Mutating an antibody Fv against a glutaredoxin domain-containing protein

The target was a glutaredoxin domain-containing protein: MSTPVEFYWRPGCGFCMALRAGLERAGLPFTEVNIWEEPGAAERVREVANGNETVPTVFVGPAAMVNPSVDEVLTAVREHAPELL

The starting Fv, numbered sequentially along each chain: VH: QVQLVESGGGVVRPGRSLRLSCAASGFTFSSYGMNWVRQAPGKGLEWVAYIAAGRNFRYYRDSVKGRFTISRDDSKNTLYLQMNSLRTEDTAVYYCARDLYDYYYYSADDDDEAVWGLGTTVTVSS VL: DIVMTQSPLSLSVTPGEPASISCRSSQSIRHNEDISDLDWYLQKPGHSPQLLIYLNSNLASGVPDRFSGSGSGTEYTLKISRVEAEDVGVYYCMQNLRLPPTFGQGTKLEIK

A model of the two together, with the target as the first chain:
Amino acid sequence: MSTPVEFYWRPGCGFCMALRAGLERAGLPFTEVNIWEEPGAAERVREVANGNETVPTVFVGPAAMVNPSVDEVLTAVREHAPELL
Amino acid sequence: QVQLVESGGGVVRPGRSLRLSCAASGFTFSSYGMNWVRQAPGKGLEWVAYIAAGRNFRYYRDSVKGRFTISRDDSKNTLYLQMNSLRTEDTAVYYCARDLYDYYYYSADDDDEAVWGLGTTVTVSS
Amino acid sequence: DIVMTQSPLSLSVTPGEPASISCRSSQSIRHNEDISDLDWYLQKPGHSPQLLIYLNSNLASGVPDRFSGSGSGTEYTLKISRVEAEDVGVYYCMQNLRLPPTFGQGTKLEIK
Repeated sequence: MSTPVEFYWRPGCGFCMALRAGLERAGLPFTEVNIWEEPGAAERVREVANGNETVPTVFVGPAAMVNPSVDEVLTAVREHAPELL
Repeated sequence: QVQLVESGGGVVRPGRSLRLSCAASGFTFSSYGMNWVRQAPGKGLEWVAYIAAGRNFRYYRDSVKGRFTISRDDSKNTLYLQMNSLRTEDTAVYYCARDLYDYYYYSADDDDEAVWGLGTTVTVSS
Repeated sequence: DIVMTQSPLSLSVTPGEPASISCRSSQSIRHNEDISDLDWYLQKPGHSPQLLIYLNSNLASGVPDRFSGSGSGTEYTLKISRVEAEDVGVYYCMQNLRLPPTFGQGTKLEIK
């Protein structure tokens, strides 16, 4: 399943659990990408996070957001994928 | 109170199997990822395996991959470690340990509590 | 695997005096600019490990504020401002950024 919103996360990450819960409460559909499972996922995060494997990291089309708030994700969705709102 | 109690340890010969259990109480077991961590006599801590909430992700240290299977039964609040083809280097106290964070809902209450069991001893010797 | 190296491996401290334990990682374990995925545990004699500090600088529930954690990148330090008798045991640092999670080899703290 693929959507314009991709949520990169890993097990044991409290920031990831908090953001997932917030996005779910907002009713935003998104694809989950576990960087411990998906080949190349951790590298994609490092490319946008100054070489760190910082999760959660959210992609909304061309936009990449490292450790964003729910409001930051929704702002990017309004700009790049408004059909999801 | 939050509690984890391991059982199933024992003395076995190399090549045999053991199944460890970890009984959980005092928290919503199904909402937390769970770990097995071991400690060889006189040695430090070594992570062994992890199973996510929902049981859809399982991870193992390389030296046990293919021999050990982590599993959980959420209806019984129990974590398991099936240990096959045991080797002398598997001799250790085995602890179960809960993730710090609730998988489905992050809570800032007293959920910063790390929970470890008391350990169960596995001795593999000829 | 990320190797965690602790120093010293053993220390003996007079009660009331400070103690400092270092932990070095073979790769950066920085989560972001401000936070690292570095936890500290204490294993008291005859007990299972207990969490002292998570994400480098946060005290776990019930841990006295004489414990503190600092550092970034590959260098981390646990400090005890005034060692008490109940602080004896083996201290471990642990990273949980990359699979597999790995522990330092431990630092035994004793009272003089």

All structures and outcomes described here were computed, and remain predictions that no measurement has verified.

The first trial combined VH Tyr50Arg/Tyr59Asp/Tyr101Asp/Tyr103Phe and ranked far worse than the starting design, which remained the reference. VH Tyr50 had rested on target Pro11, VH Tyr59 had hydrogen-bonded to target Asn34 and Glu37, VH Tyr101 had covered target Gly14, and VH Tyr103 had lain against target Trp9 and Met17. Replacing rings with charges may have spoiled this packing, but the variant could not be placed reliably, and no single mutation could be blamed.

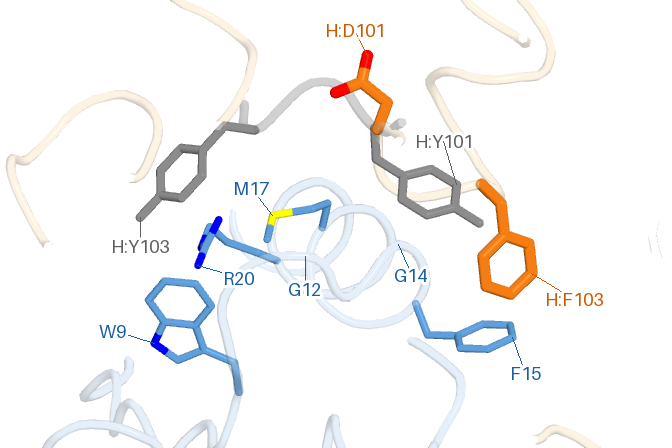
VH Tyr103Phe/Tyr101Asp laid onto the reference pose, with old side chains in gray, new ones in orange and target residues, including Trp9, Gly14 and Met17, in blue. The close-ups each come from a single predicted structure, whose polar contacts are dashed; a bond that most other predictions lack is treated as absent in the text.

VL Pro101Phe was predicted to be beneficial and became the reference. The proline, in CDR-L3, had made no consistent contact, whereas phenylalanine reached target Trp36. Covering that broad indole with an aromatic ring probably supplied the gain. Elsewhere, VH Ala52 met target Pro11, while packing was lost between VH Tyr106 and target Met17 and between VL His31 and target Val55.

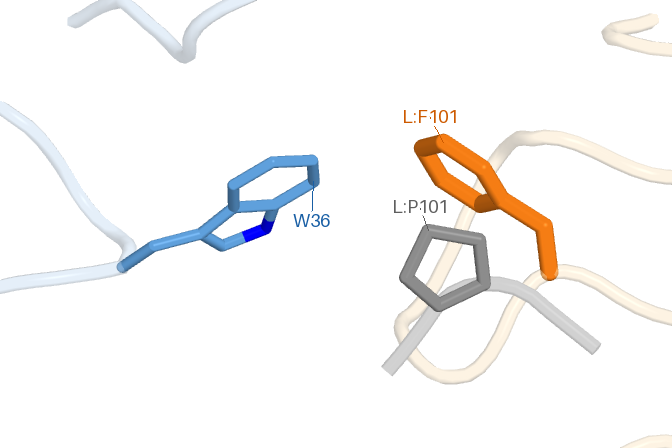
VL Pro101Phe beside target Trp36.

With VH Tyr59Leu, computed binding went down, and the mutation was dropped. This CDR-H2 tyrosine had packed against target Trp36 and Glu37 while hydrogen-bonding to Asn34 and Glu37. Leucine, shorter and without a hydroxyl, only grazed Trp36, suggesting that hydrophobicity alone was not enough here.

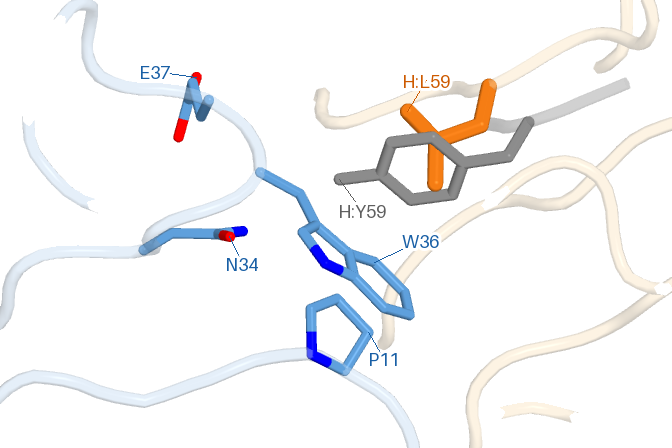
VH Tyr59Leu with target Pro11, Asn34, Trp36 and Glu37.

VH Tyr105Phe was predicted to be neutral, leaving the reference unchanged. The CDR-H3 tyrosine had no lasting hold on the target, and phenylalanine merely brushed target Ala21. Removing a hydroxyl that had no partner across the interface apparently cost little.

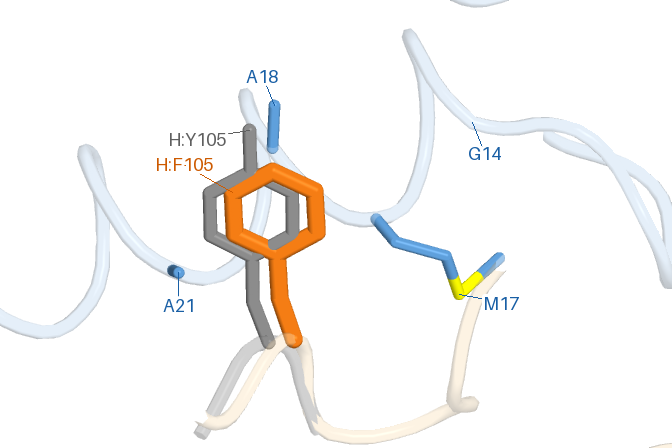
VH Tyr105Phe with target Gly14, Met17, Ala18 and Ala21.

The next trial, VL Leu99Phe, was far inferior by the score and was discarded. Leucine had sat against target Trp36. A larger, stiffer ring may have crowded this part of CDR-L3, although the variant's pose was too uncertain to show it.

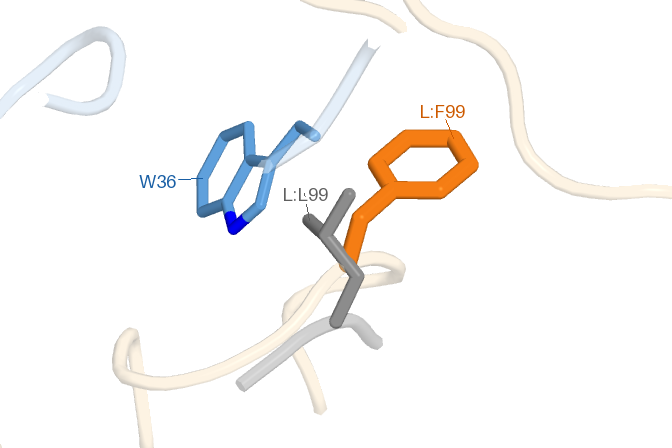
VL Leu99Phe beside target Trp36.

VH Tyr105Asn ranked about level with the reference and was not kept. Neither the ring nor the smaller amide engaged the target steadily, which probably explained the tolerance. A salt bridge appeared between VH Arg55 and target Glu32, and VL His31 regained its packing with target Val55, without evident benefit.

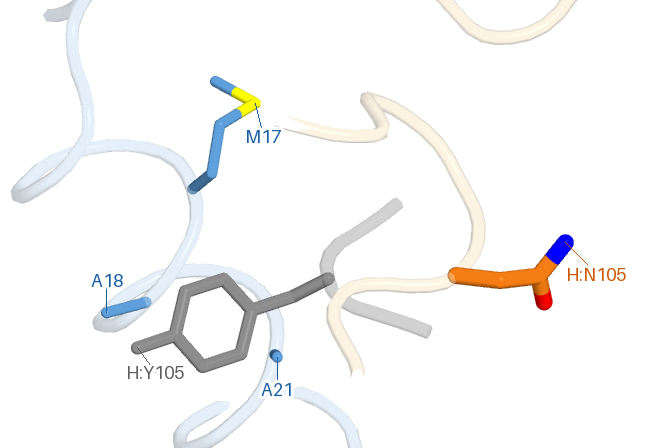
VH Tyr105Asn with target Met17, Ala18 and Ala21.

VH Asp102Arg was predicted to be harmless but no help, so the reference stood. The CDR-H3 aspartate had only skimmed target Met17, and arginine found no stable partner. Even a charge reversal seemed to matter little at this peripheral position.

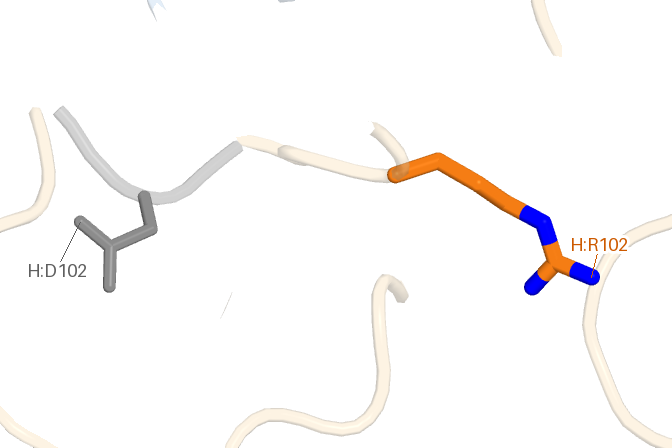
VH Asp102Arg, with the old binder laid onto the new pose and no target residue near enough to draw.

Computed binding went up with VL Leu99Pro, which was carried forward. Proline lay against target Trp36 as leucine had, and nearby VL Leu97 gained a backbone hydrogen bond to the same tryptophan. Because proline is compact and restricts the backbone, it may have shaped the loop for that bond without the bulk of phenylalanine. More distant contacts shifted too, including a new salt bridge from VH Arg55 to target Glu32.

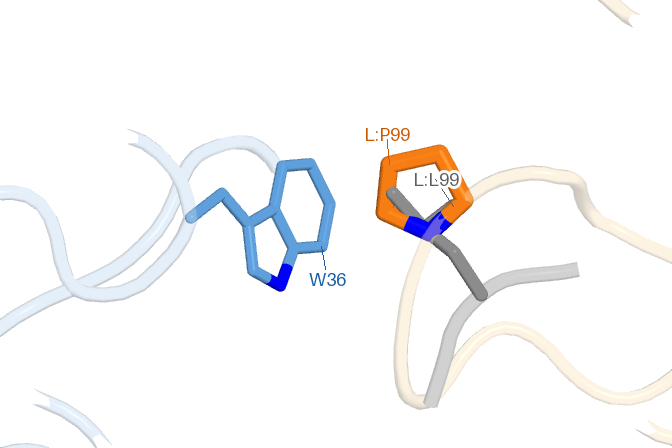
VL Leu99Pro beside target Trp36.

VH Tyr50Gln/Tyr59Leu together with VL His31Asp/Leu55Tyr was predicted to be strongly deleterious and was rejected. VH Gln50 kept only a faint touch on target Pro11, VH Leu59 lacked the hydrogen bonds to target Asn34 and Glu37, and VL Asp31 held target Thr54 but let go of Phe15 and Val55. VL Tyr55 stayed against target Phe15 and added a hydrogen bond to the Gly14 backbone. The combined losses presumably outweighed such gains.

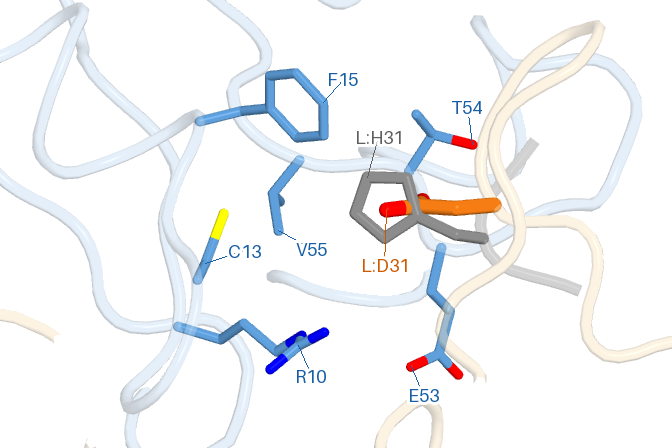
VL His31Asp with target residues including Phe15, Glu53, Thr54 and Val55.

VH Tyr105Thr was superior by the score and became the reference. Tyrosine had by now made a glancing contact with target Gly14, whereas threonine settled against Phe15. Its short, branched side chain may have suited a spot that phenylalanine and asparagine had not used. VH Tyr50 also reached target Trp36 and VL Arg30 hydrogen-bonded to target Asn52, so the benefit need not have been local.

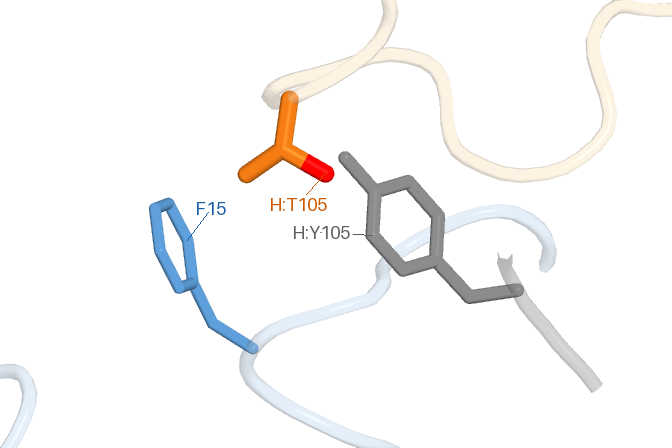
VH Tyr105Thr beside target Phe15, with the old binder laid onto the new pose.

VH Tyr50Phe/Phe57Tyr/Thr105Asn/Ala108Leu was predicted to be helpful, and the whole set entered the reference. In CDR-H2, VH Phe50 lay on target Pro11 where tyrosine had met Trp36, and VH Tyr57 added target Asn34 to the existing contacts with Trp9 and Glu37. In CDR-H3, VH Asn105 gave up target Phe15, but VH Leu108 reached both Phe15 and Ala18, which alanine had not. Leucine may thus have taken over this nonpolar patch of helix, although the trial could not divide the credit.

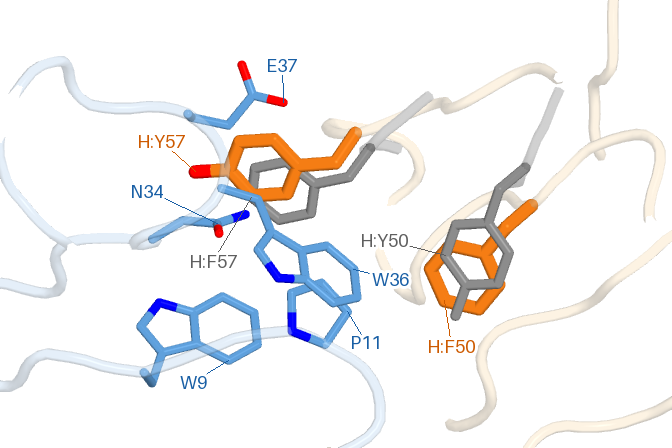
VH Phe57Tyr/Tyr50Phe with target Trp9, Pro11, Asn34, Trp36 and Glu37.

VH Leu108Asp ranked worse, so leucine stayed. Aspartate lost the packing against target Phe15 and Ala18, a surface that offers a carboxylate little in return for shedding water. In the same loop, VH Tyr101 parted from target Gly12 and Cys13, and VH Tyr103 lost its backbone hydrogen bond to target Arg20. The site appeared to prefer a hydrophobic side chain.

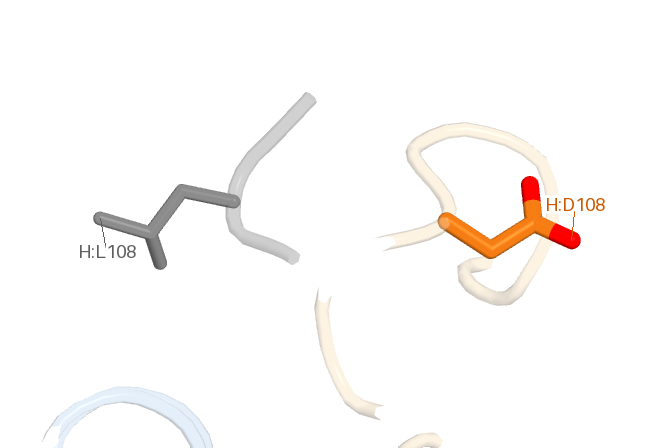
VH Leu108Asp, with the old binder laid onto the new pose and no target residue within drawing range.

With VL His31Asp alone, computed binding went down sharply, and the reference was retained. The CDR-L1 histidine had leaned on target Val55 and hydrogen-bonded to its backbone. Aspartate preserved only the backbone hydrogen bond to target Thr54. Losing Val55 was a likely cause, perhaps compounded by placing a negative charge near target Glu53.

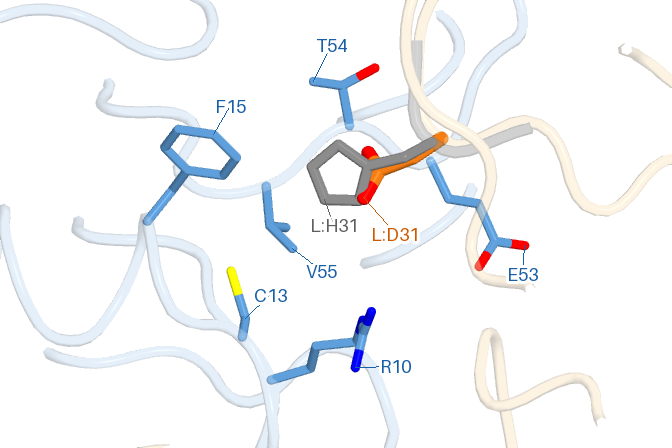
VL His31Asp with target Arg10, Cys13, Phe15, Glu53, Thr54 and Val55.

VH Tyr59Trp was predicted to be very harmful and was set aside. Tryptophan still packed against target Trp36 and Glu37, hydrogen-bonded to Glu37 and even added Pro11, but like leucine it missed the bond to Asn34. VL Arg98 also lost touch with target Trp36. The Asn34 bond therefore seemed important, though the contacts did not fully explain so large a drop.

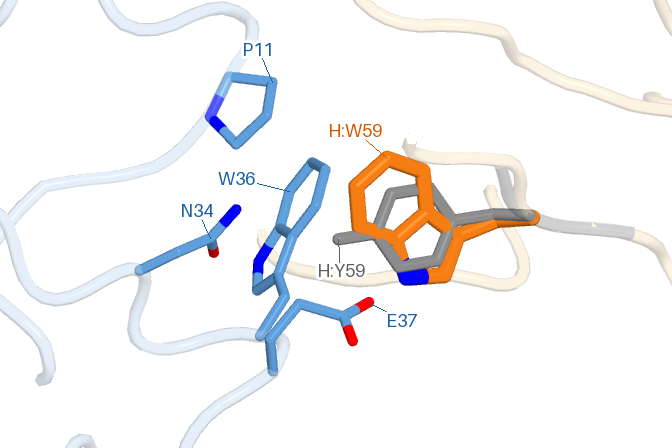
VH Tyr59Trp with target Pro11, Asn34, Trp36 and Glu37.

VH Tyr59Trp joined with VL His31Tyr/Asn32Leu/Arg98Asn ranked far worse and did not replace the reference. Besides altering VH Tyr59 and VL His31, it removed VL Arg98, which had formed a salt bridge with target Glu53 despite lying near the like-charged Arg46. VL Asn32 had only lightly touched target Asn52 and Thr54. No dependable pose emerged, and since VH Tyr59Trp had fared badly alone, the effects of the VL mutations remained unclear.

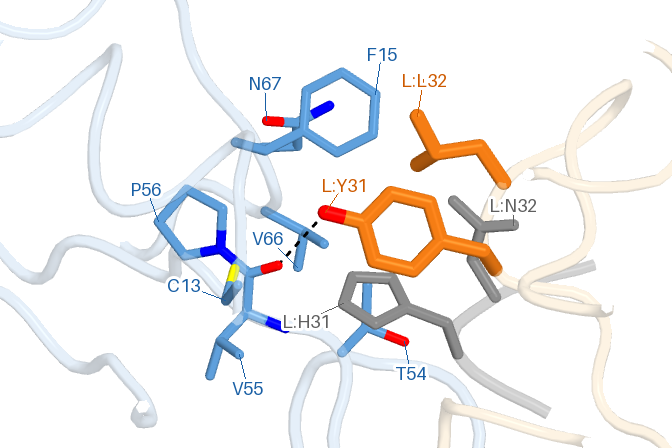
VL His31Tyr/Asn32Leu with target residues including Cys13, Phe15, Thr54 and Val55.

The best design overall carried VH Tyr50Phe/Phe57Tyr/Tyr105Asn/Ala108Leu and VL Leu99Pro/Pro101Phe. It ranked far better than the start, and its interface was predicted with confidence.

Its sequence was: VH: QVQLVESGGGVVRPGRSLRLSCAASGFTFSSYGMNWVRQAPGKGLEWVAFIAAGRNYRYYRDSVKGRFTISRDDSKNTLYLQMNSLRTEDTAVYYCARDLYDYYNYSLDDDDEAVWGLGTTVTVSS VL: DIVMTQSPLSLSVTPGEPASISCRSSQSIRHNEDISDLDWYLQKPGHSPQLLIYLNSNLASGVPDRFSGSGSGTEYTLKISRVEAEDVGVYYCMQNLRPPFTFGQGTKLEIK

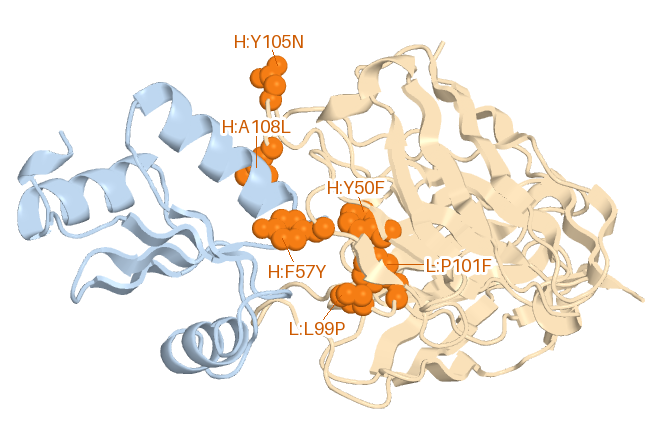
The whole final complex, with the target in pale blue, the binder in pale orange and side chains that differ from the start as orange spheres.

Against this target, the predictions favored nonpolar packing around well-placed hydrogen bonds. Target Trp36 was best served by an aromatic ring at VL 101 and a compact proline at VL 99. The helix bearing target Phe15 and Ala18 took hydrophobic side chains, notably VH Leu108, alongside VL Ile35 and Leu55. The rings of VH Phe50, Tyr57, Tyr101, Tyr103 and Tyr106 covered the surface around target Trp9, Pro11, Gly14 and Met17.

For polar contacts, the predictions favored keeping VH Tyr59 for target Asn34 and Glu37, and VL His31 for target Thr54 and Val55. Salt bridges from VL Asp37 to target Arg10 and from VL Arg98 to target Glu53 persisted, though neither was tested alone. VH 102 and 105 tolerated change. The mutations to avoid, by these predictions, were aspartate at VL 31 or VH 108, phenylalanine at VL 99, and leucine or tryptophan at VH 59.